Mutating a nanobody against an anti-sigma factor antagonist

Our target was an anti-sigma factor antagonist from Planctomycetota: MQKRRVKMAGLKIRMKKLGDGAVLLVVSGYLDAHTFEEMEKVMERLFDANIYKIIVDMSQLSYISSAGAGVFISKVGQATENGGNIVFLRPSEPVMEVFDLLGLTQIFPIVYSEKEALAQFGLAP

Our starting binder was this nanobody, numbered sequentially along its chain: EVQLVESGGRLVRTGGSLRLSCAASGFTSNIITIGWFRQAPGKEREVVAAIRASTGKPTHASFVKGRFTISRDNAKNTVYLQMNSLKPEDTAVYYCAATARLPGSRYGLSWYWGQGTQVTVSS

Here is the predicted structure of the unmutated complex.
Amino acid sequence: MQKRRVKMAGLKIRMKKLGDGAVLLVVSGYLDAHTFEEMEKVMERLFDANIYKIIVDMSQLSYISSAGAGVFISKVGQATENGGNIVFLRPSEPVMEVFDLLGLTQIFPIVYSEKEALAQFGLAP
Amino acid sequence: EVQLVESGGRLVRTGGSLRLSCAASGFTSNIITIGWFRQAPGKEREVVAAIRASTGKPTHASFVKGRFTISRDNAKNTVYLQMNSLKPEDTAVYYCAATARLPGSRYGLSWYWGQGTQVTVSS
Repeated sequence: MQKRRVKMAGLKIRMKKLGDGAVLLVVSGYLDAHTFEEMEKVMERLFDANIYKIIVDMSQLSYISSAGAGVFISKVGQATENGGNIVFLRPSEPVMEVFDLLGLTQIFPIVYSEKEALAQFGLAP
Repeated sequence: EVQLVESGGRLVRTGGSLRLSCAASGFTSNIITIGWFRQAPGKEREVVAAIRASTGKPTHASFVKGRFTISRDNAKNTVYLQMNSLKPEDTAVYYCAATARLPGSRYGLSWYWGQGTQVTVSS
């Protein structure tokens, strides 16, 4: 039956600039071993543009694997060293299970409103 | 040098039990989380259970809850996975893994992986 993994939506990443070196990334679909490089490339482009304050809106993210989560682990050091951070907005319960198991809740702010996310960077709605 | 070495994987029958061990060495920095992952043929590596170093609290994935128990012996720097009521879908390579701060880095993080131990559950 399974000859090739079927990706219904793959990974979709939309970006909204927030000013003051901050962006909102709205992610949807699957962030896994087959799609993590897309997220990695987006993060690298942001850093190349000196954007280090990153809100990742996960409200439409259906699935994350350890490979997917690893992108954020690998990038958080550079963000924080440059005065920023990576903030997770509205992860689902299945995504939170992965985050909790990997210990990411001790590393990354996790918030459930855009107001809280902006507050992590001292930004107003 | 950071090393994670798994042992204990073998062939067992459905309903059987198995205990995996992971010897951790070379960690001079703060371990944030240490635990077990597995990868079945043709599937992604998935987290099975982990222990938060700061609290010692174990967490288990819902698909193994009630069957697998993670534990840690800090005196021996060893992490265990007790696997009970094994099913054929538990067949996988099991990896010990840790997230830790890079030595000499305030913010740097790294993932450390063992080489894996094969668990096969027969019908």

Nothing was measured at the bench; every structure and outcome here was a computed prediction.

Round one put R52L/G108D into the binder. As a result, much of the predicted affinity was lost. The binder's R52, in CDR2, had formed a salt bridge with target D100, hydrogen-bonded to target T105 and rested against target Q106. A leucine side chain can make neither polar bond, which may have mattered, while binder G108, in CDR3, had no consistent partner. The variant could not be placed reliably on the target, and the starting sequence remained our working design.

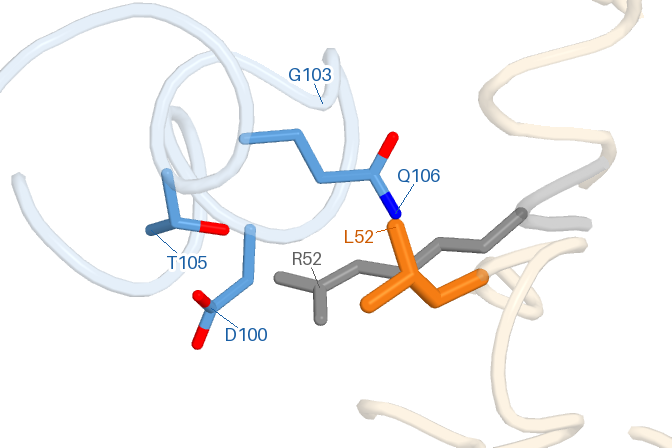
Binder R52L beside target D100, G103, T105 and Q106, with the old side chain gray, the new one orange and target residues blue. Dashes in these pictures mark polar contacts in a single prediction; some don't hold up in repeat predictions, and the text doesn't count them.

In round two, it was through T33E/G108R that the binder was modified, and its predicted affinity fell sharply. The binder's T33, in CDR1, had lain against target L102 and G103, a spot with no charge to balance a glutamate. That was one possible cause, but with two mutations and no trustworthy structure, it stayed a guess.

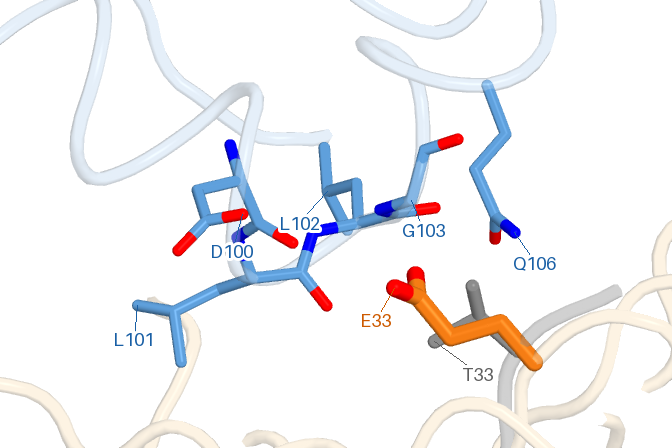
Binder T33E, overlaid on the earlier design's pose, with target D100, L101, L102, G103 and Q106.

Here was the takeaway for T59Y/W111M in round three: modelled binding deteriorated badly. The binder's T59, in CDR2, had touched target L101, and its W111, in CDR3, had covered target G70, I73 and L102. Methionine lacks tryptophan's broad ring and might have covered that nonpolar patch poorly, though the new contacts were too uncertain to read.

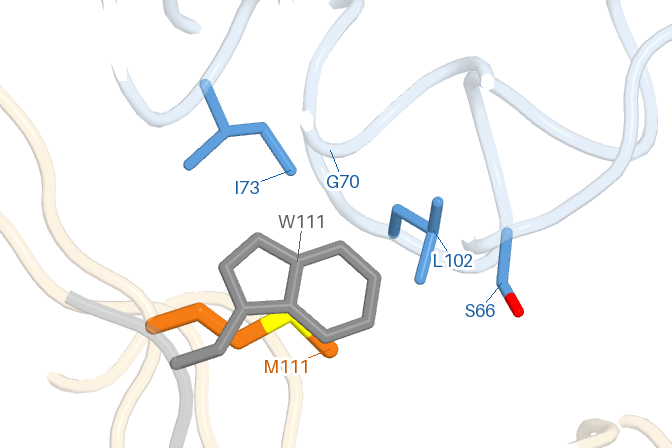
Binder W111M with target S66, G70, I73 and L102.

Round four brought T99I/Y107G, both in CDR3. With these present, the binder's hold was predicted to tighten greatly. Where binder T99 had only grazed target L102, isoleucine settled against target I73 and L102, a nonpolar side chain among nonpolar neighbors. Binder Y107 had leaned on target T80 and E81, whereas glycine merely skimmed target V76, G77 and T80. Elsewhere, binder S105 gained a hydrogen bond to target E81, and binder A50 eased away from target L101. Better hydrophobic packing, a freer loop or both could have been responsible. This pair went forward as the working design.

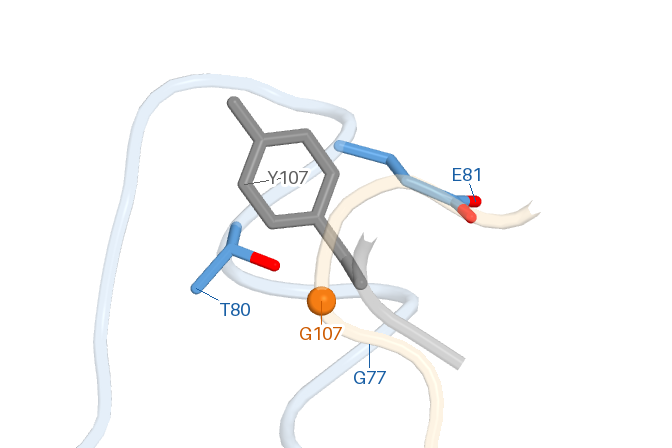
Binder Y107G with target G77, T80 and E81.

Computed for T33N/W111L in round five: far weaker binding. In the working design, binder T33 touched target L102 and hydrogen-bonded to its backbone, while binder W111 lay across target I73 and L102. Both mutations thus altered partners of the same target leucine, perhaps spoiling the fit around it. No dependable arrangement emerged to confirm this, and neither mutation was kept.

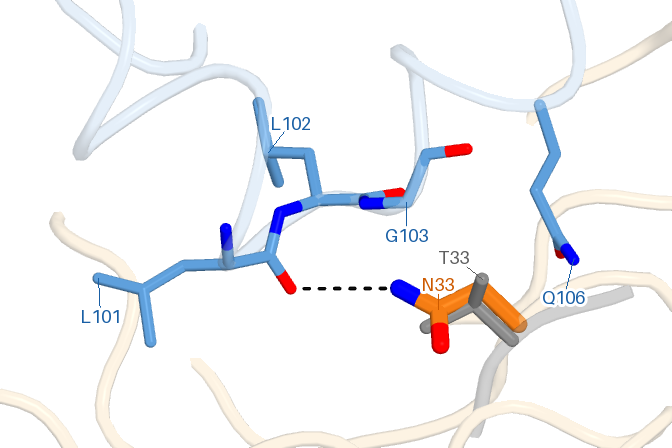
Binder T33N with target L101, L102, G103 and Q106.

Round six tried T33V alone, and as a result predicted affinity was lost. Valine resembles threonine in shape but has no hydroxyl, so it met target L102 and G103 without the backbone hydrogen bond. Binder I99 also lost target L102, and binder S105 lost its bond to target E81, although binder T59 gained one to the backbone of target L101. The cost may have come from the hydroxyl or from these wider shifts. Threonine stayed.

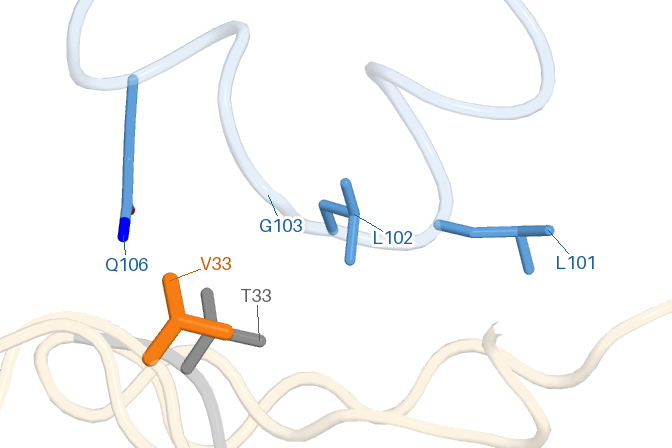
Binder T33V with target L101, L102, G103 and Q106.

In round seven the binder was modified through R52S/W111L, and its computed affinity fell steeply. Binder R52 had held target D100 by both a salt bridge and a hydrogen bond to its backbone. Serine is short and uncharged, and leucine offers target I73 and L102 less surface than tryptophan. Either loss might have been enough, but the variant's position on the target was unresolved.

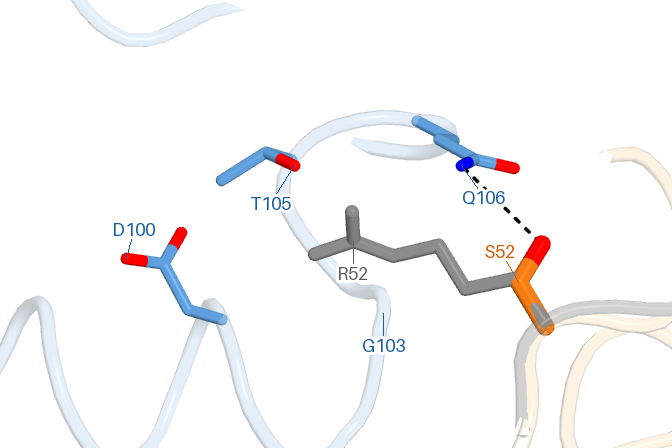
Binder R52S with target D100, G103, T105 and Q106.

The takeaway for T59Y/G107Q, in round eight, was that predicted binding deteriorated. Both old residues had only brushed the target; now the tyrosine rested on target L101 and the glutamine on target T80. Notice that closer contact did not make a better design. The contacts left this result unexplained, and the working design stood.

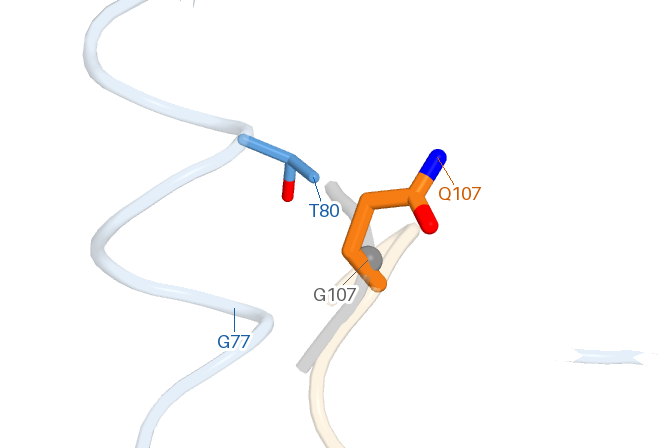
Binder G107Q with target G77 and T80.

With R52Y/T59Y present in round nine, the binder's hold was expected to loosen greatly. Tyrosine could not replace the charge that binder R52 had offered target D100, and a second ring, where binder T59 had skimmed target D100 and L101, may have crowded CDR2. Those were only inferences, since the modelled complex was unreliable.

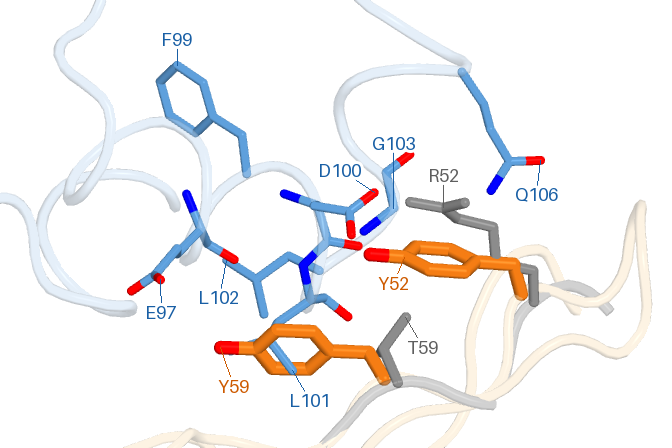
Binder R52Y/T59Y, overlaid on the earlier design's pose, with target E97, F99, D100, L101, L102, G103 and Q106.

Computed for I99M/L109H in round ten: weaker binding. At binder position 99, methionine kept target I73 but traded target L102 for G103 and I107. Binder L109, also in CDR3, had spanned target I73, V76 and I107, and histidine retained only the last. A polar ring plausibly suited that greasy surface less well, though the two effects could not be separated. Both mutations were dropped.

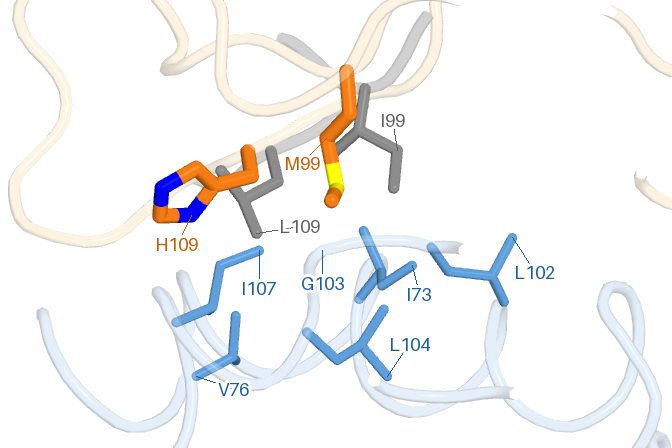
Binder I99M/L109H with target I73, V76, L102, G103, L104 and I107.

Round eleven introduced R52Y/I99F, and as a result a great deal of predicted affinity was lost. The charge facing target D100 was gone again, and a rigid ring replaced the isoleucine that had fitted against target I73 and L102. The ring may have been too bulky, but there was no credible structure in which to check.

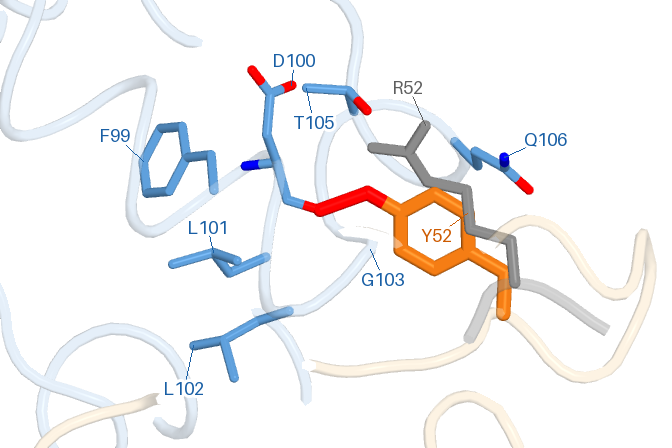
Binder R52Y with target F99, D100, L101, L102, G103, T105 and Q106.

In round twelve, it was I32W/R106I that modified the binder, and its modelled affinity fell. In CDR1, binder I32 had touched target I107, and tryptophan reached target Q106 as well. In CDR3, the backbone of binder R106 had hydrogen-bonded to target T80, whereas isoleucine just grazed target E81. Binder T59 gained a bond to the backbone of target L101, but binder I99 and L109 lost target L102 and V76, respectively. The disturbed CDR3 contacts may have outweighed the gains.

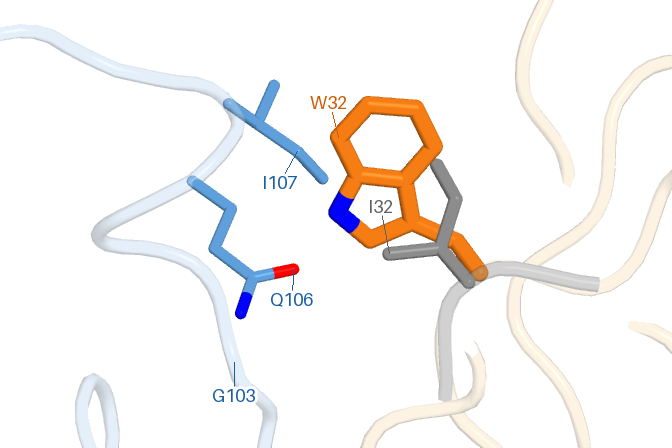
Binder I32W with target G103, Q106 and I107.

The takeaway for T59V/I99R, in round thirteen: predicted binding deteriorated severely. Binder T59 had made only glancing contact, but binder I99 had sat against target I73 and L102, and burying a charge among such side chains is usually costly. That made arginine the likelier culprit, although it was never tried alone and the variant found no convincing placement.

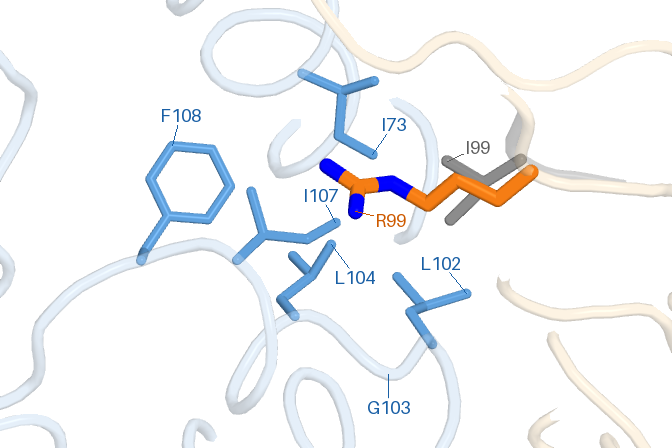
Binder I99R, overlaid on the earlier design's pose, with target I73, L102, G103, L104, I107 and F108.

Round fourteen brought A50F/R52Y, both in CDR2. With these present, the binder's hold was predicted to loosen greatly. Binder A50 had scarcely reached target L101, and phenylalanine now met target L102. The tyrosine kept a hydrogen bond to the backbone of target D100 and lay against target G103 and Q106, but the salt bridge was gone. Binder T59 gained a bond to the backbone of target L101, while binder T33 lost its hold on target L102 and framework residue E44 lost its bond to the backbone of target A33. The added bulk may have nudged the binder out of position, and we stayed with the design from round four.

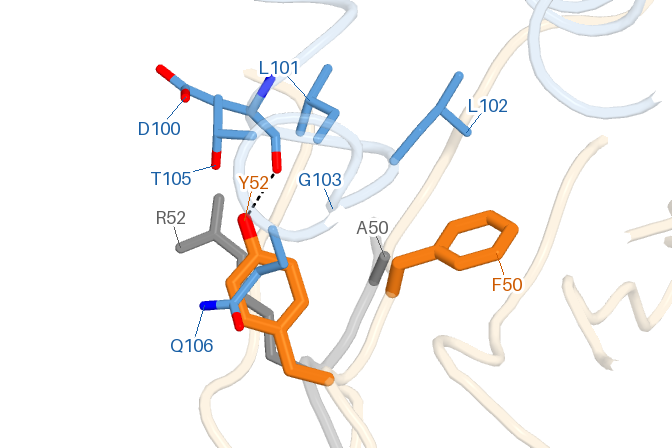
Binder A50F/R52Y with target D100, L101, L102, G103, T105 and Q106.

Computed for T59L in round fifteen: tighter binding. Threonine had only brushed target D100 and L101, whereas leucine sat snugly against D100. Its longer side chain probably filled that space better, although tyrosine's earlier showings, always beside another mutation, gave no support to size alone. The gain came even though binder I99 lost contact with target I73. T59L joined the working design.

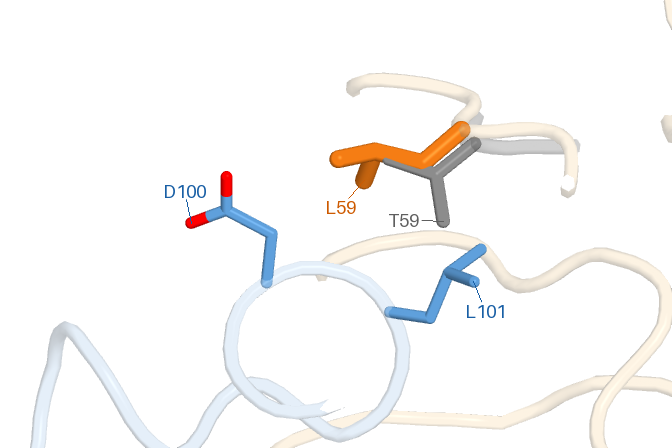
Binder T59L with target D100 and L101.

Round sixteen applied T33V to this new background, and as a result much predicted affinity was lost. Both threonine and valine touched target L102, and this time threonine had no hydrogen bond to lose, so that bond could not explain both trials of valine. What the two shared was binder I99 coming off target L102, here in exchange for target I73. That suggested an indirect effect, without accounting for its size. Threonine stayed again.

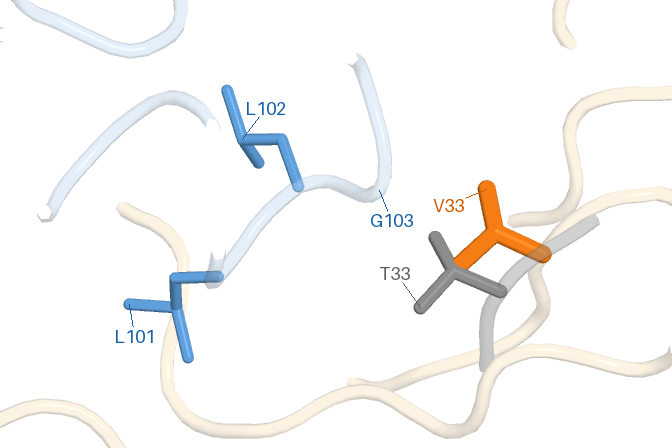
Binder T33V with target L101, L102 and G103.

In round seventeen the binder was modified through I32W, and its predicted affinity fell a long way. Isoleucine had nestled against target G103 and I107; tryptophan met target Q106 and I107. Binder L59 moved from target D100 to L101, binder I99 regained target I73, and binder L109 lost target V76, just as in round twelve. With no second mutation to blame, the large ring seemed to have unsettled the surrounding fit, and it was not kept.

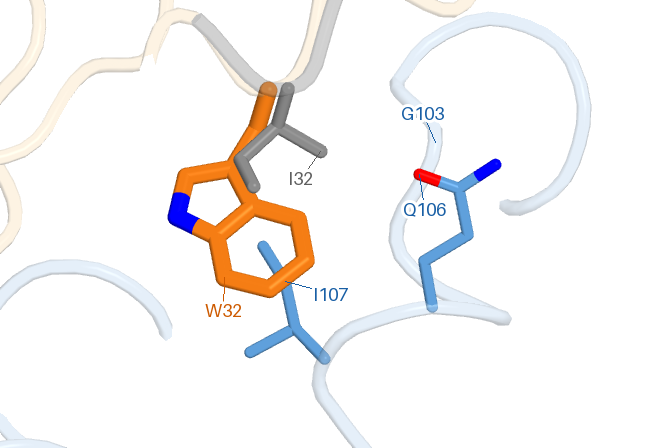
Binder I32W with target G103, Q106 and I107.

The best design overall therefore carried T59L/T99I/Y107G. It ranked far above the start, with a confidently predicted interface, and had this sequence: EVQLVESGGRLVRTGGSLRLSCAASGFTSNIITIGWFRQAPGKEREVVAAIRASTGKPLHASFVKGRFTISRDNAKNTVYLQMNSLKPEDTAVYYCAAIARLPGSRGGLSWYWGQGTQVTVSS

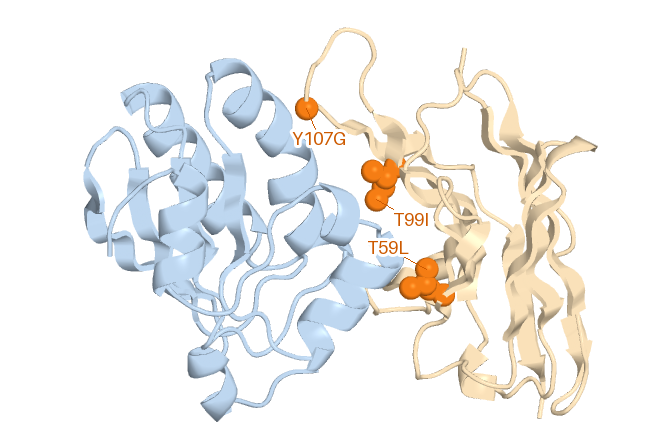
The whole final complex, with the target pale blue, the binder pale orange and the side chains changed by T59L/T99I/Y107G as orange spheres.

So what did this target want? The predictions favored well-fitted nonpolar side chains over target I73, V76, L102 and I107, supplied by binder I32, I99, L109 and W111, with threonine at binder position 33. Around target D100 they favored a long, positively charged arginine at binder position 52, which in the final design bonded to the backbone without the earlier salt bridge, and leucine at 59. Glycine at binder position 107 was favored in company with I99, with binder S105 bonding to target E81. The rest of the interface was never varied: binder F37 and V47 also covered target L102, and binder E44, R45, S54 and S62 supplied hydrogen bonds.

The predictions argued most directly against tryptophan at binder position 32 and valine at 33, each tried alone. Less directly, from paired mutations, they argued against replacing binder R52, shrinking W111, putting a charge or a ring at 99, or making 109 polar. Above all, they favored preserving the fit around target L102 and V76 over adding bulk to reach new contacts.